The starting design is a nanobody modeled against thioredoxin, where it covers an exposed tryptophan and a neighboring stretch rich in acidic residues.

Target sequence: MVSLTMFEHKDLSVKIQEAGNKLVVIDFYAVWCGPCKQIAPKIEELELQYTNVVFLKVDIDENEEIAADYDISAMPTFVFIKNGNKLDSFTGANITKLQSTVDKYL

Starting nanobody: QLQLVESGGGLVQAGGSLRLSCTASGRTRSMGWFRQGPGKEREFVALIHIKRGNTYYADSVKGRFTISRDNAKNTLYLQMNSLKSEDTAVYYCAARDANLPPPNKELYWGKGTRVTVSS

Computed backbone of the complex, before any changes:
């Protein structure tokens, strides 16, 4: 039996736990989100630059329960977690703000 | 093959209201509305998740447009209030097919329904 809600909840929690004390950046996105598609290559570049930061992507259409749990209402939304605690979040495809926020919470 | 049929478009005065409908031929994971104005690229308007009912809106329509769904009729609605000339566009219904397993990311599109907002 495949349960998208239960399986994906466990996967995200496991990945956050596996990050240990590293900063975790979660990119909540959707295939119907134009700005999400435009910023994706820039996020990939940041991931290569910040090898000690864990970047995760969550497709909100495939993860409806996770999106509801994080109160996601617009895309893209970035959530910043460290040691299991949410540090910050913001909405909008702003790569400069993404990078400065990563720098803030390293 | 998922088919989407829009209706309800027309001519309306600025400040007025209009309700669009979209009927889907099969099960959907999510359904939404996009629009394309003259000389512009197609842009996101609103979307609703079928199972949980989560809704998403573009900033330009928040507070004026309401997306809803009648699951029994497999029909999506967009209630558009306080219409502006900038809302003039062809409105397209779009959906993700529920019968395809993840990670299927394909969007299916209707043919569109024209909305003209006159000043």
């Amino acid at each position: 039996m495949v349960s998208l809600t239960m399986f994906e909840h466990k996967d995200l929690s496991v990945k956050i736990q596996e990050a240990g004390n590293k900063l975790v950046v979660i990119d909540f996105y959707a295939v119907w989100c134009g700005p999400c598609k435009q910023i994706a290559p820039k996020i990939e570049e940041l991931e290569l630059q910040y090898t000690n930061v864990v970047f995760l992507k969550v497709d909100i259409d495939e993860n409806e329960e996770i999106a509801a749990d994080y109160d996601i209402s617009a895309m893209p939304t970035f959530v910043f977690i460290k040691n299991g605690n949410k540090l910050d979040s913001f909405t909008g495809a702003n790569i400069t703000k993404l990078q400065s926020t990563v720098d803030k919470y390293l | 093959q998922l088919q989407l049929v829009e209706s309800g478009g027309g001519l309306v005065q600025a400040g007025g209201s209009l309700r669009l409908s979209c009927t889907a031929s099969g099960r959907t994971r999510s359904m939404g509305w996009f629009r394309q104005g003259p000389g512009k690229e197609r842009e996101f308007v609103a979307l609703i998740h079928i199972k949980r009912g989560n809704t998403y809106y573009a900033d330009s329509v928040k507070g004026r447009f309401t997306i809803s769904r009648d699951n029994a009729k497999n029909t999506l609605y967009l209630q558009m209030n306080s219409l502006k000339s900038e809302d003039t566009a062809v409105y397209y219904c779009a959906a993700r097919d529920a019968n395809l397993p993840p990670p299927n990311k394909e969007l299916y599109w209707g043919k569109g329904t024209r909305v003209t907002v006159s000043s």

Residues are numbered sequentially along each chain, not by an antibody scheme. Binder F34, F44, L47 and L107 gather around target W32, while binder Y56 lies against target W32, I60, I72, S73 and M75. Binder H49, R52, N54, R96 and K105 face the acidic stretch, formed by target D59, D61, E62, E64 and E65. All structures and binding effects here are computed, and none has been tested experimentally.

## Step 1: H49F, K105G

Does H49F with K105G raise the nanobody's affinity?

Prediction: No, affinity falls sharply.

Binder H49 hydrogen-bonds to target D61, and binder K105 forms salt bridges with target D59 and E62. Neither new side chain can make those bonds, which may explain why the variant cannot be placed reliably. The starting design stays.

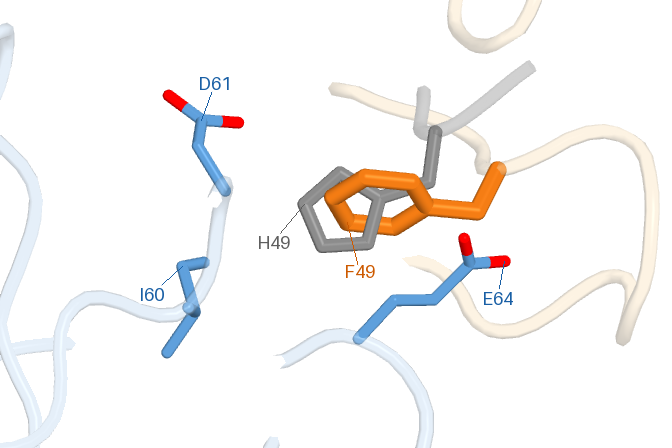
H49F near target I60, D61 and E64, with the old side chain gray, the new one orange and target residues blue. Only one of the repeated predictions is pictured each time, with dashes for its possible hydrogen bonds; the discussion ignores those that don't recur across predictions.

## Step 2: H49Y, R96Y

Which way does binding move with H49Y and R96Y?

Prediction: Steeply downward.

No dependable pose emerges. Tyrosine is bulkier than the histidine beside target D61, and it lacks the charge that pairs binder R96 with target D59, D61 and E62. Either mutation could be responsible.

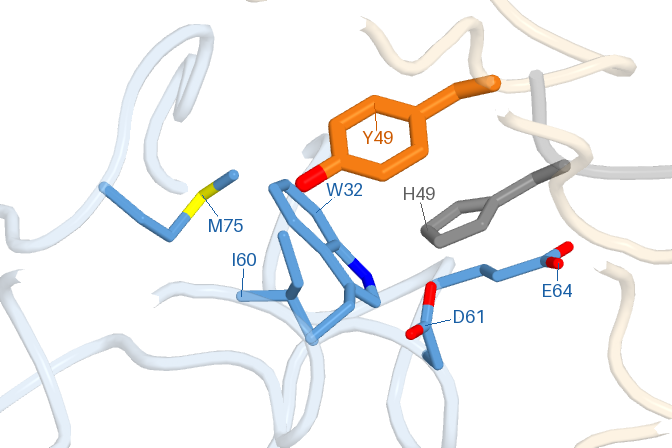
H49Y among target W32, I60, D61, E64 and M75.

## Step 3: H49F, R96G, P103S

Is the combination of H49F, R96G and P103S a gain, a loss or neutral?

Prediction: A loss.

Target D61 is deprived of its polar partners at binder positions 49 and 96, a plausible cost, and the pose becomes uncertain. Binder P103 only grazes target E62, and the effect of replacing it cannot be separated here.

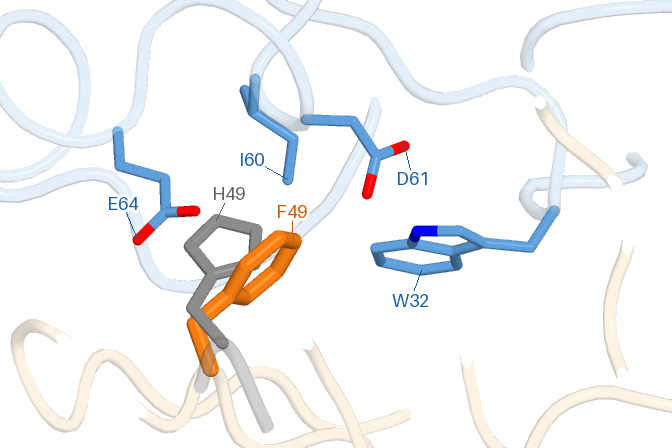
H49F beside target W32, I60, D61 and E64.

## Step 4: R29Y, Y56S

Would you keep or drop R29Y with Y56S?

Prediction: Drop it; binding suffers badly.

Binder R29 is peripheral, but Y56 spreads its ring over a largely nonpolar patch including target I60, I72 and M75. Serine is probably too small to cover it, and the model finds no convincing placement.

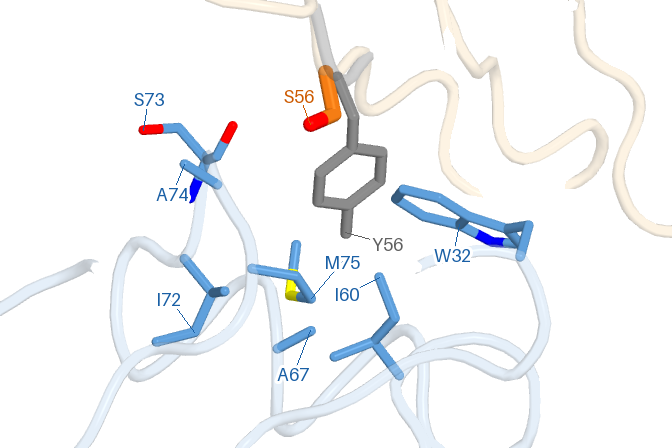
Y56S laid onto the earlier pose, near target W32, I60, I72, S73 and M75.

## Step 5: P102A, P103S

Do P102A and P103S together increase affinity?

Prediction: Yes, affinity improves.

Both positions only brush target E62, before and after. Elsewhere, binder Y57 gains a backbone-to-backbone hydrogen bond with target S73, and binder N54 and K105 settle against target A68 and E62, respectively. Some contacts go, including binder R52's backbone bond to target E64. Replacing the rigid proline pair may let the nanobody seat differently. Both mutations carry forward into the best design so far.

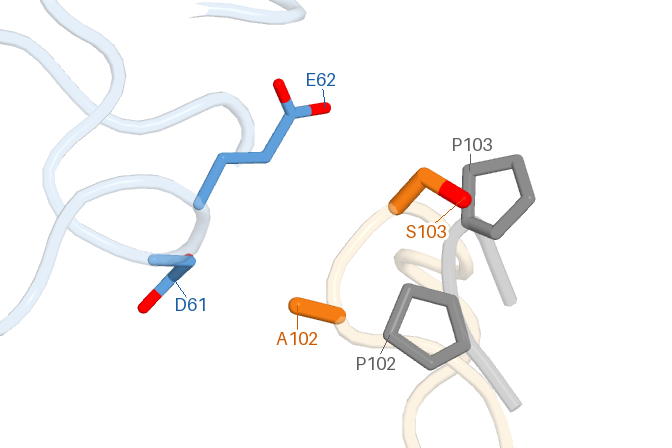
P102A and P103S near target D61 and E62, with the old binder laid onto the new pose.

## Step 6: R29Y, R52G, A102V

In which direction do R29Y, R52G and A102V shift binding?

Prediction: Far downward.

Glycine gives up binder R52's contact with target E64 and E65, along with a charge that suits them, and binder N54 and Y57 lose their hydrogen bonds. New contacts, such as binder V102 against target E62 and binder K51 against target E64, apparently cannot compensate.

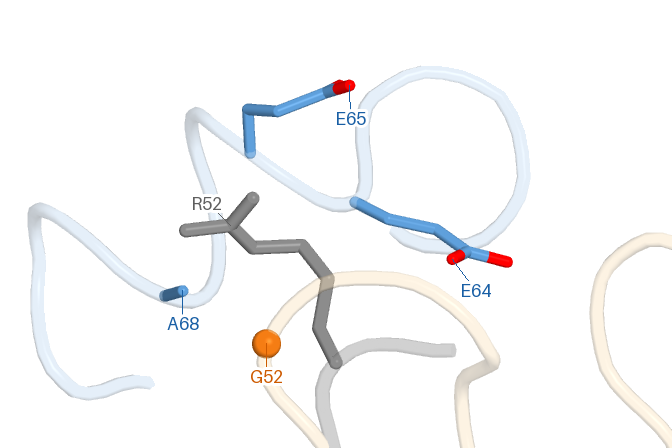
R52G beside target E64, E65 and A68.

## Step 7: R29D, R52K, R96K

How would you label R29D with R52K and R96K: gain, loss or neutral?

Prediction: A large loss.

The variant has no trustworthy pose. Lysine keeps the charge but lacks arginine's broad bonding group, which may matter against target D61, E64 and E65. R29D also brings a negative charge near target E64.

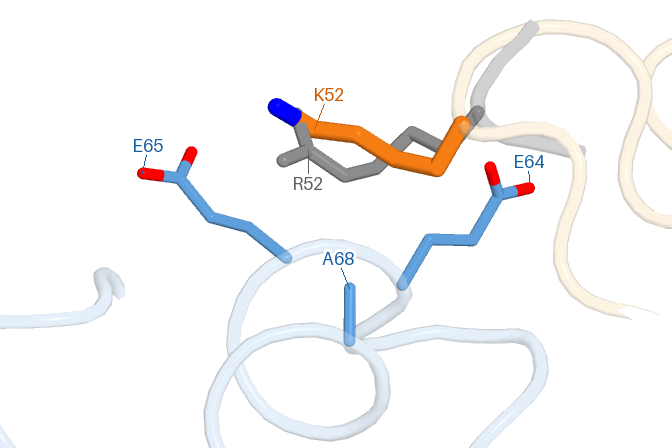
R52K facing target E64, E65 and A68.

## Step 8: N54Y, Y56V

Is N54Y with Y56V worth keeping?

Prediction: Drop it; binding is much weaker.

Binder N54 hydrogen-bonds to the backbone of target E64, a job tyrosine is probably too long for. Valine, in turn, offers target I60, I72 and M75 less surface than Y56 does. The placement becomes unreliable.

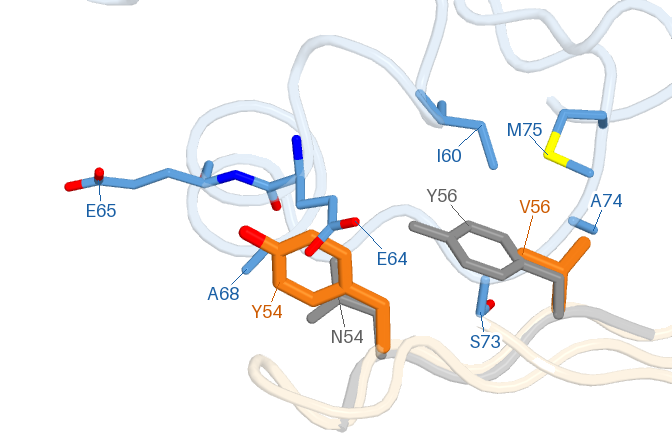
Y56V and N54Y laid onto the earlier pose, near target I60, E64, A68, S73 and M75.

## Step 9: N99S, A102P

Is N99S with A102P a gain-of-affinity pair?

Prediction: No, it reduces affinity.

Binder position 99 makes no lasting contact, and the restored proline only skims target E62. Binder Y57 loses its bond to target S73, and packing against target A68 and M75 lapses, although other contacts form. This partly reverses step 5, suggesting an effect on loop shape from either mutation.

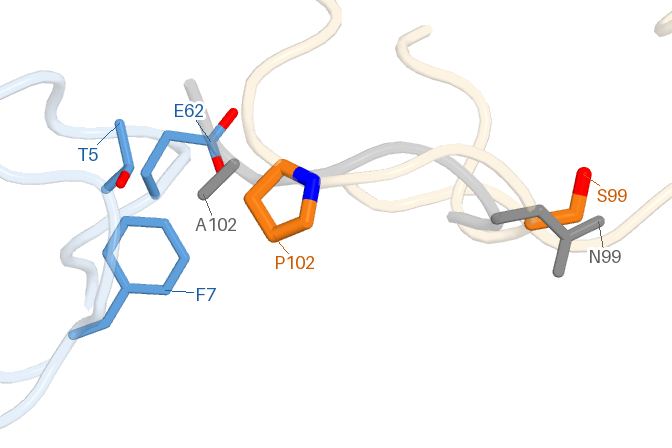
A102P and N99S with target T5, F7 and E62, the old binder laid onto the new pose.

## Step 10: N54D, R96K, A102I

Does binding go up or down with N54D, R96K and A102I?

Prediction: Down, by a wide margin.

N54D puts an acid beside target E64, R96K reshapes the partner of target D61, and A102I adds bulk near target E62. Charge repulsion is a plausible contributor, but no firm pose is available to show it.

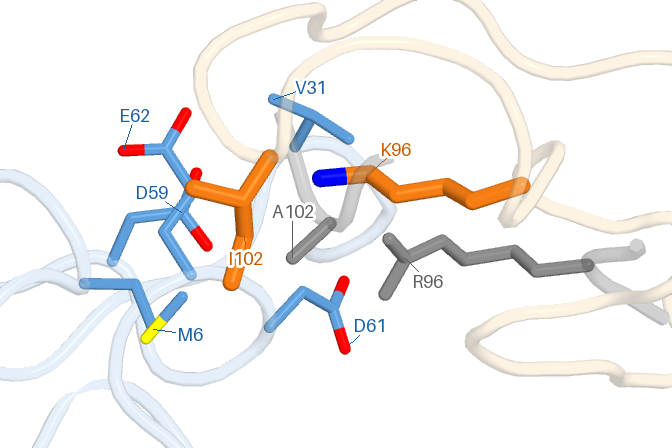
R96K and A102I near target M6, V31, D59, D61 and E62.

## Step 11: N54T, R96Q

Do N54T and R96Q amount to a gain, a loss or no change?

Prediction: A heavy loss.

Neutral glutamine cannot form binder R96's salt bridge with target D61, and threonine may not reach the backbone of target E64 as asparagine does. The model cannot settle on an arrangement.

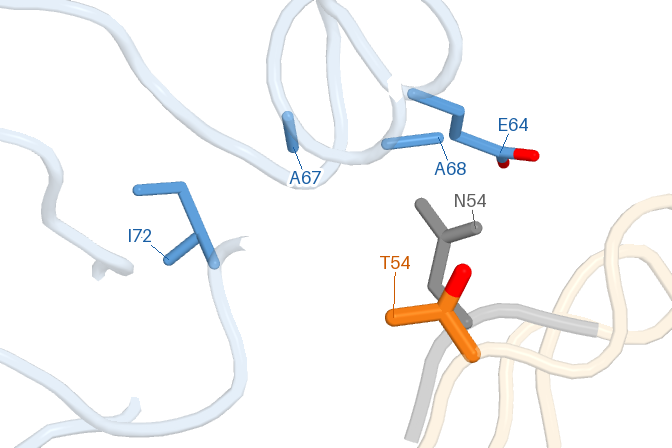
N54T near target E64, A67, A68 and I72.

## Step 12: R29Y, T55Q, Y56T

Should the variant with R29Y, T55Q and Y56T be kept or dropped?

Prediction: Dropped; binding deteriorates greatly.

Binder R29 and T55 make only glancing contacts, so suspicion falls on losing the Y56 ring from target I60, I72 and M75. That fits steps 4 and 8, though the pose is again uncertain and Y56 is not changed alone.

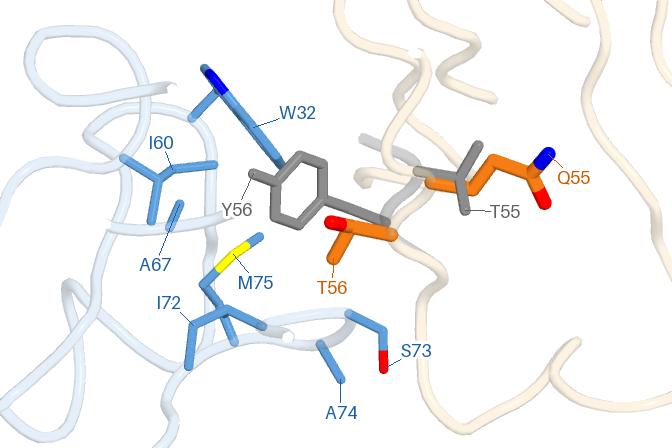
Y56T and T55Q laid onto the earlier pose, near target W32, I60, I72, S73 and M75.

## Step 13: L47F, N54H, K105N

Does affinity rise with L47F, N54H and K105N?

Prediction: No, it drops steeply.

Binder F47 still meets target W32, but the pose shifts. Binder H54 lacks the bond to the backbone of target E64, and binder N105 touches target V31 without bridging to D59 and E62. These polar losses probably outweigh the hydrogen bonds gained elsewhere.

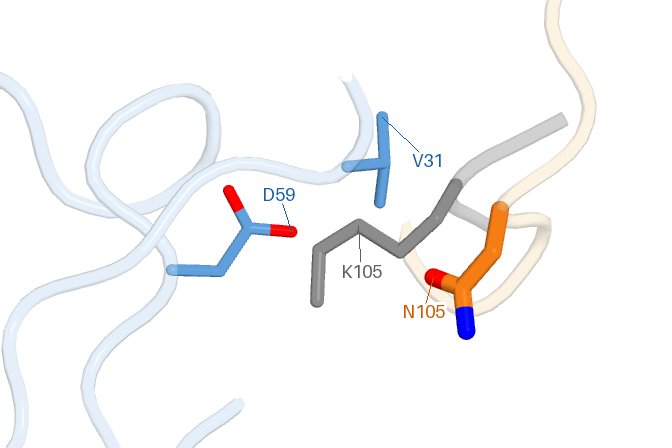
K105N near target V31 and D59, with the old binder laid onto the new pose.

## Step 14: L47E, S103D

What direction does binding take with L47E and S103D?

Prediction: Downward.

Binder E47 stays against target W32 and even hydrogen-bonds to it, but sits close to the like charge of target D61. Binder D103 rests against another acid, target E62. Repulsion likely costs more than the new bond returns.

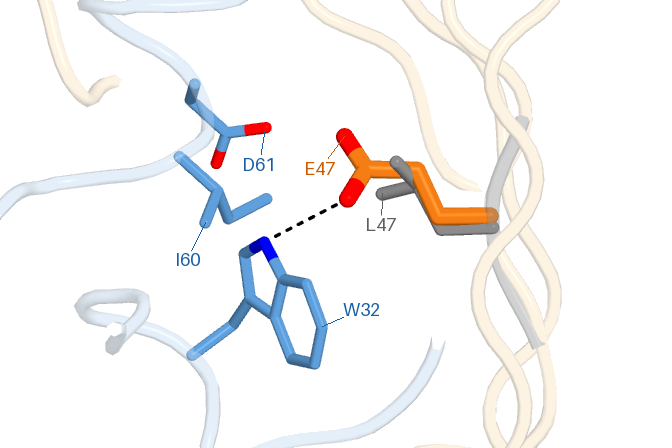
L47E beside target W32, I60 and D61.

## Step 15: I50V, A102P, L107F

Gain, loss or neutral: which describes I50V with A102P and L107F?

Prediction: A large gain.

Binder L107 only grazes target W32 in the step 5 design, whereas F107 packs against it, as aromatic rings readily do. Binder P102 now lies against target M6 and E62, and position 50 makes no stable contact. Because A102P also appears in the loss at step 9, F107 is an attractive explanation, but it is not isolated. All three mutations carry forward into the best design so far.

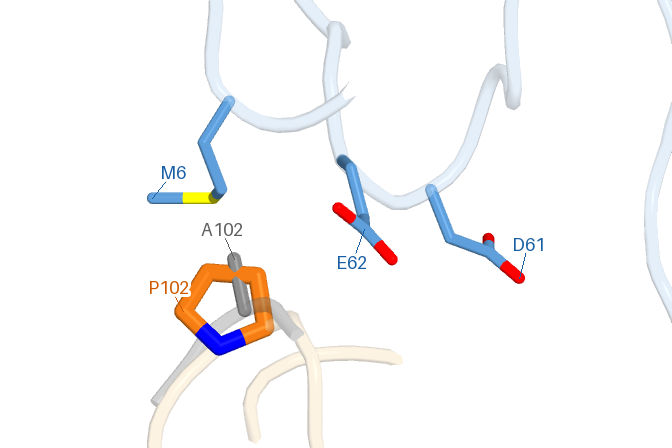
A102P near target M6, D61 and E62.

## Step 16: Y56N, R96Y, P102E

Would you retain Y56N, R96Y and P102E?

Prediction: Drop them; binding suffers severely.

The variant removes the ring covering target I60, I72 and M75, removes the charge paired with target D61, and adds an acid beside target E62. Any of these could explain why no credible pose remains.

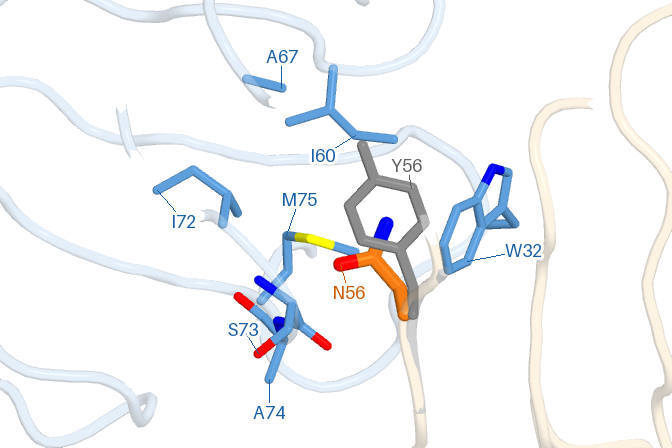
Y56N laid onto the earlier pose, near target W32, I60, I72, S73 and M75.

## Step 17: L47T, R52Q, T55F

Do L47T, R52Q and T55F improve affinity?

Prediction: No, they greatly reduce it.

The contacts do little to explain this. Binder T47 still meets target W32, binder Q52 still meets target E64 and E65, and binder F55 stays marginal. The lost positive charge, or a less hydrophobic neighbor for target W32, may matter.

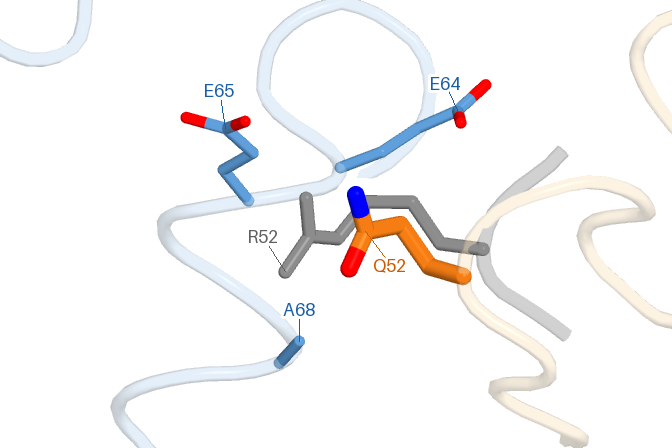
R52Q beside target E64, E65 and A68.

## Step 18: H49R, N54S

Which way do H49R and N54S move binding?

Prediction: Sharply downward.

Binder R49 gains salt bridges with target D61 and E64, but binder S54 makes no persistent contact. Binder R52 leaves target E64 and E65, and binder Y56 leaves target I72. The added charge pairing seems not to repay the disruption around it.

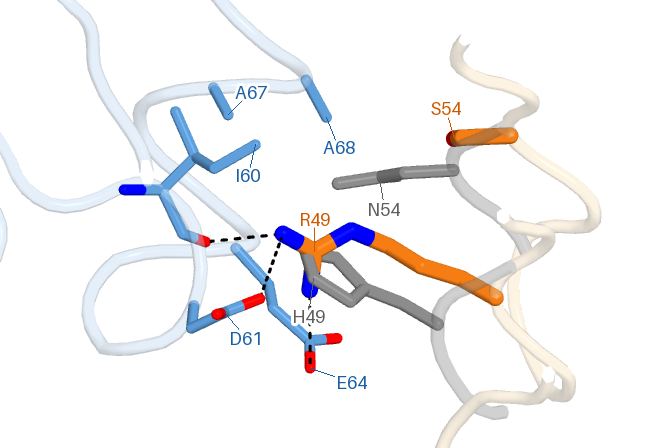
H49R and N54S among target I60, D61, E64, A67 and A68.

## Step 19: H49F, R52G, R96H

Is H49F with R52G and R96H a gain, a loss or neutral?

Prediction: A loss.

Binder F49 packs against target I60, D61 and E64, but its ring cannot replace histidine's hydrogen bond. Binder G52 loses touch with the target, binder H96 forms no salt bridge, and binder N54's hydrogen bond disappears. Packing alone appears insufficient on this acidic surface.

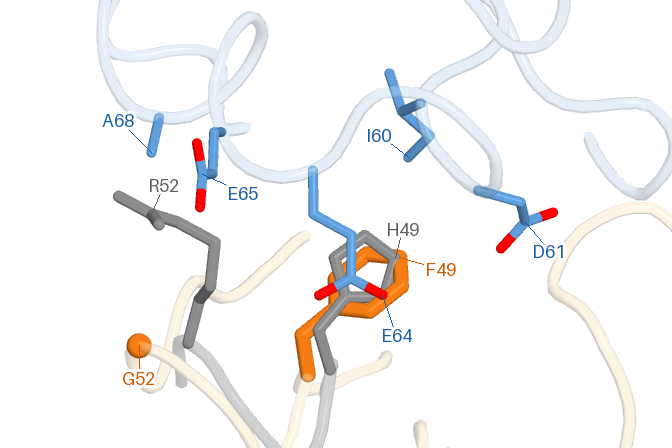
H49F and R52G near target I60, D61, E64, E65 and A68.

## What the predictions favor

The best design overall comes from step 15. It differs from the start by I50V, P103S and L107F, has a confidently modeled interface, and is predicted to bind far better.

Final nanobody: QLQLVESGGGLVQAGGSLRLSCTASGRTRSMGWFRQGPGKEREFVALIHVKRGNTYYADSVKGRFTISRDNAKNTLYLQMNSLKSEDTAVYYCAARDANLPPSNKEFYWGKGTRVTVSS

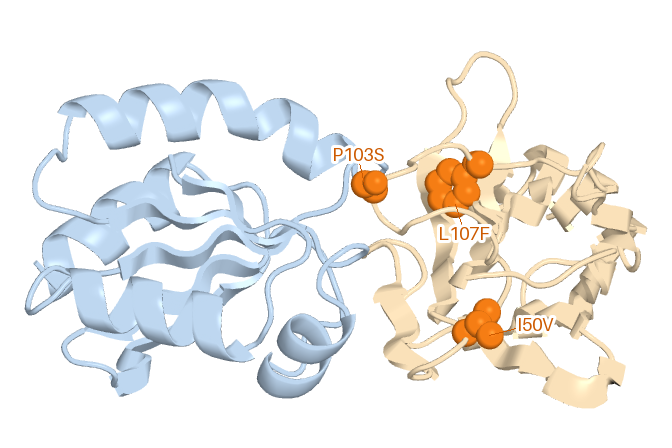
The final complex, with the target pale blue, the binder pale orange and the side chains that differ from the start as orange spheres.

On the target's nonpolar surface, the predictions favor large hydrophobic side chains: binder F34, F44, L47 and F107 around target W32, and the Y56 ring across target I60, I72 and M75. Next to that ring, binder Y57 pairs its backbone with target S73.

Along the acidic stretch, they favor positive charge at binder R52, R96 and K105, with compact hydrogen-bonding side chains at H49 and N54. Binder P102 fits against target M6 and E62, although proline's value there seems to depend on the surrounding sequence.

Because every step combines mutations, these preferences are inferences. The predictions argue against shrinking binder Y56, replacing H49 or N54, stripping positive charge from the interface, or placing new acids opposite the target's own.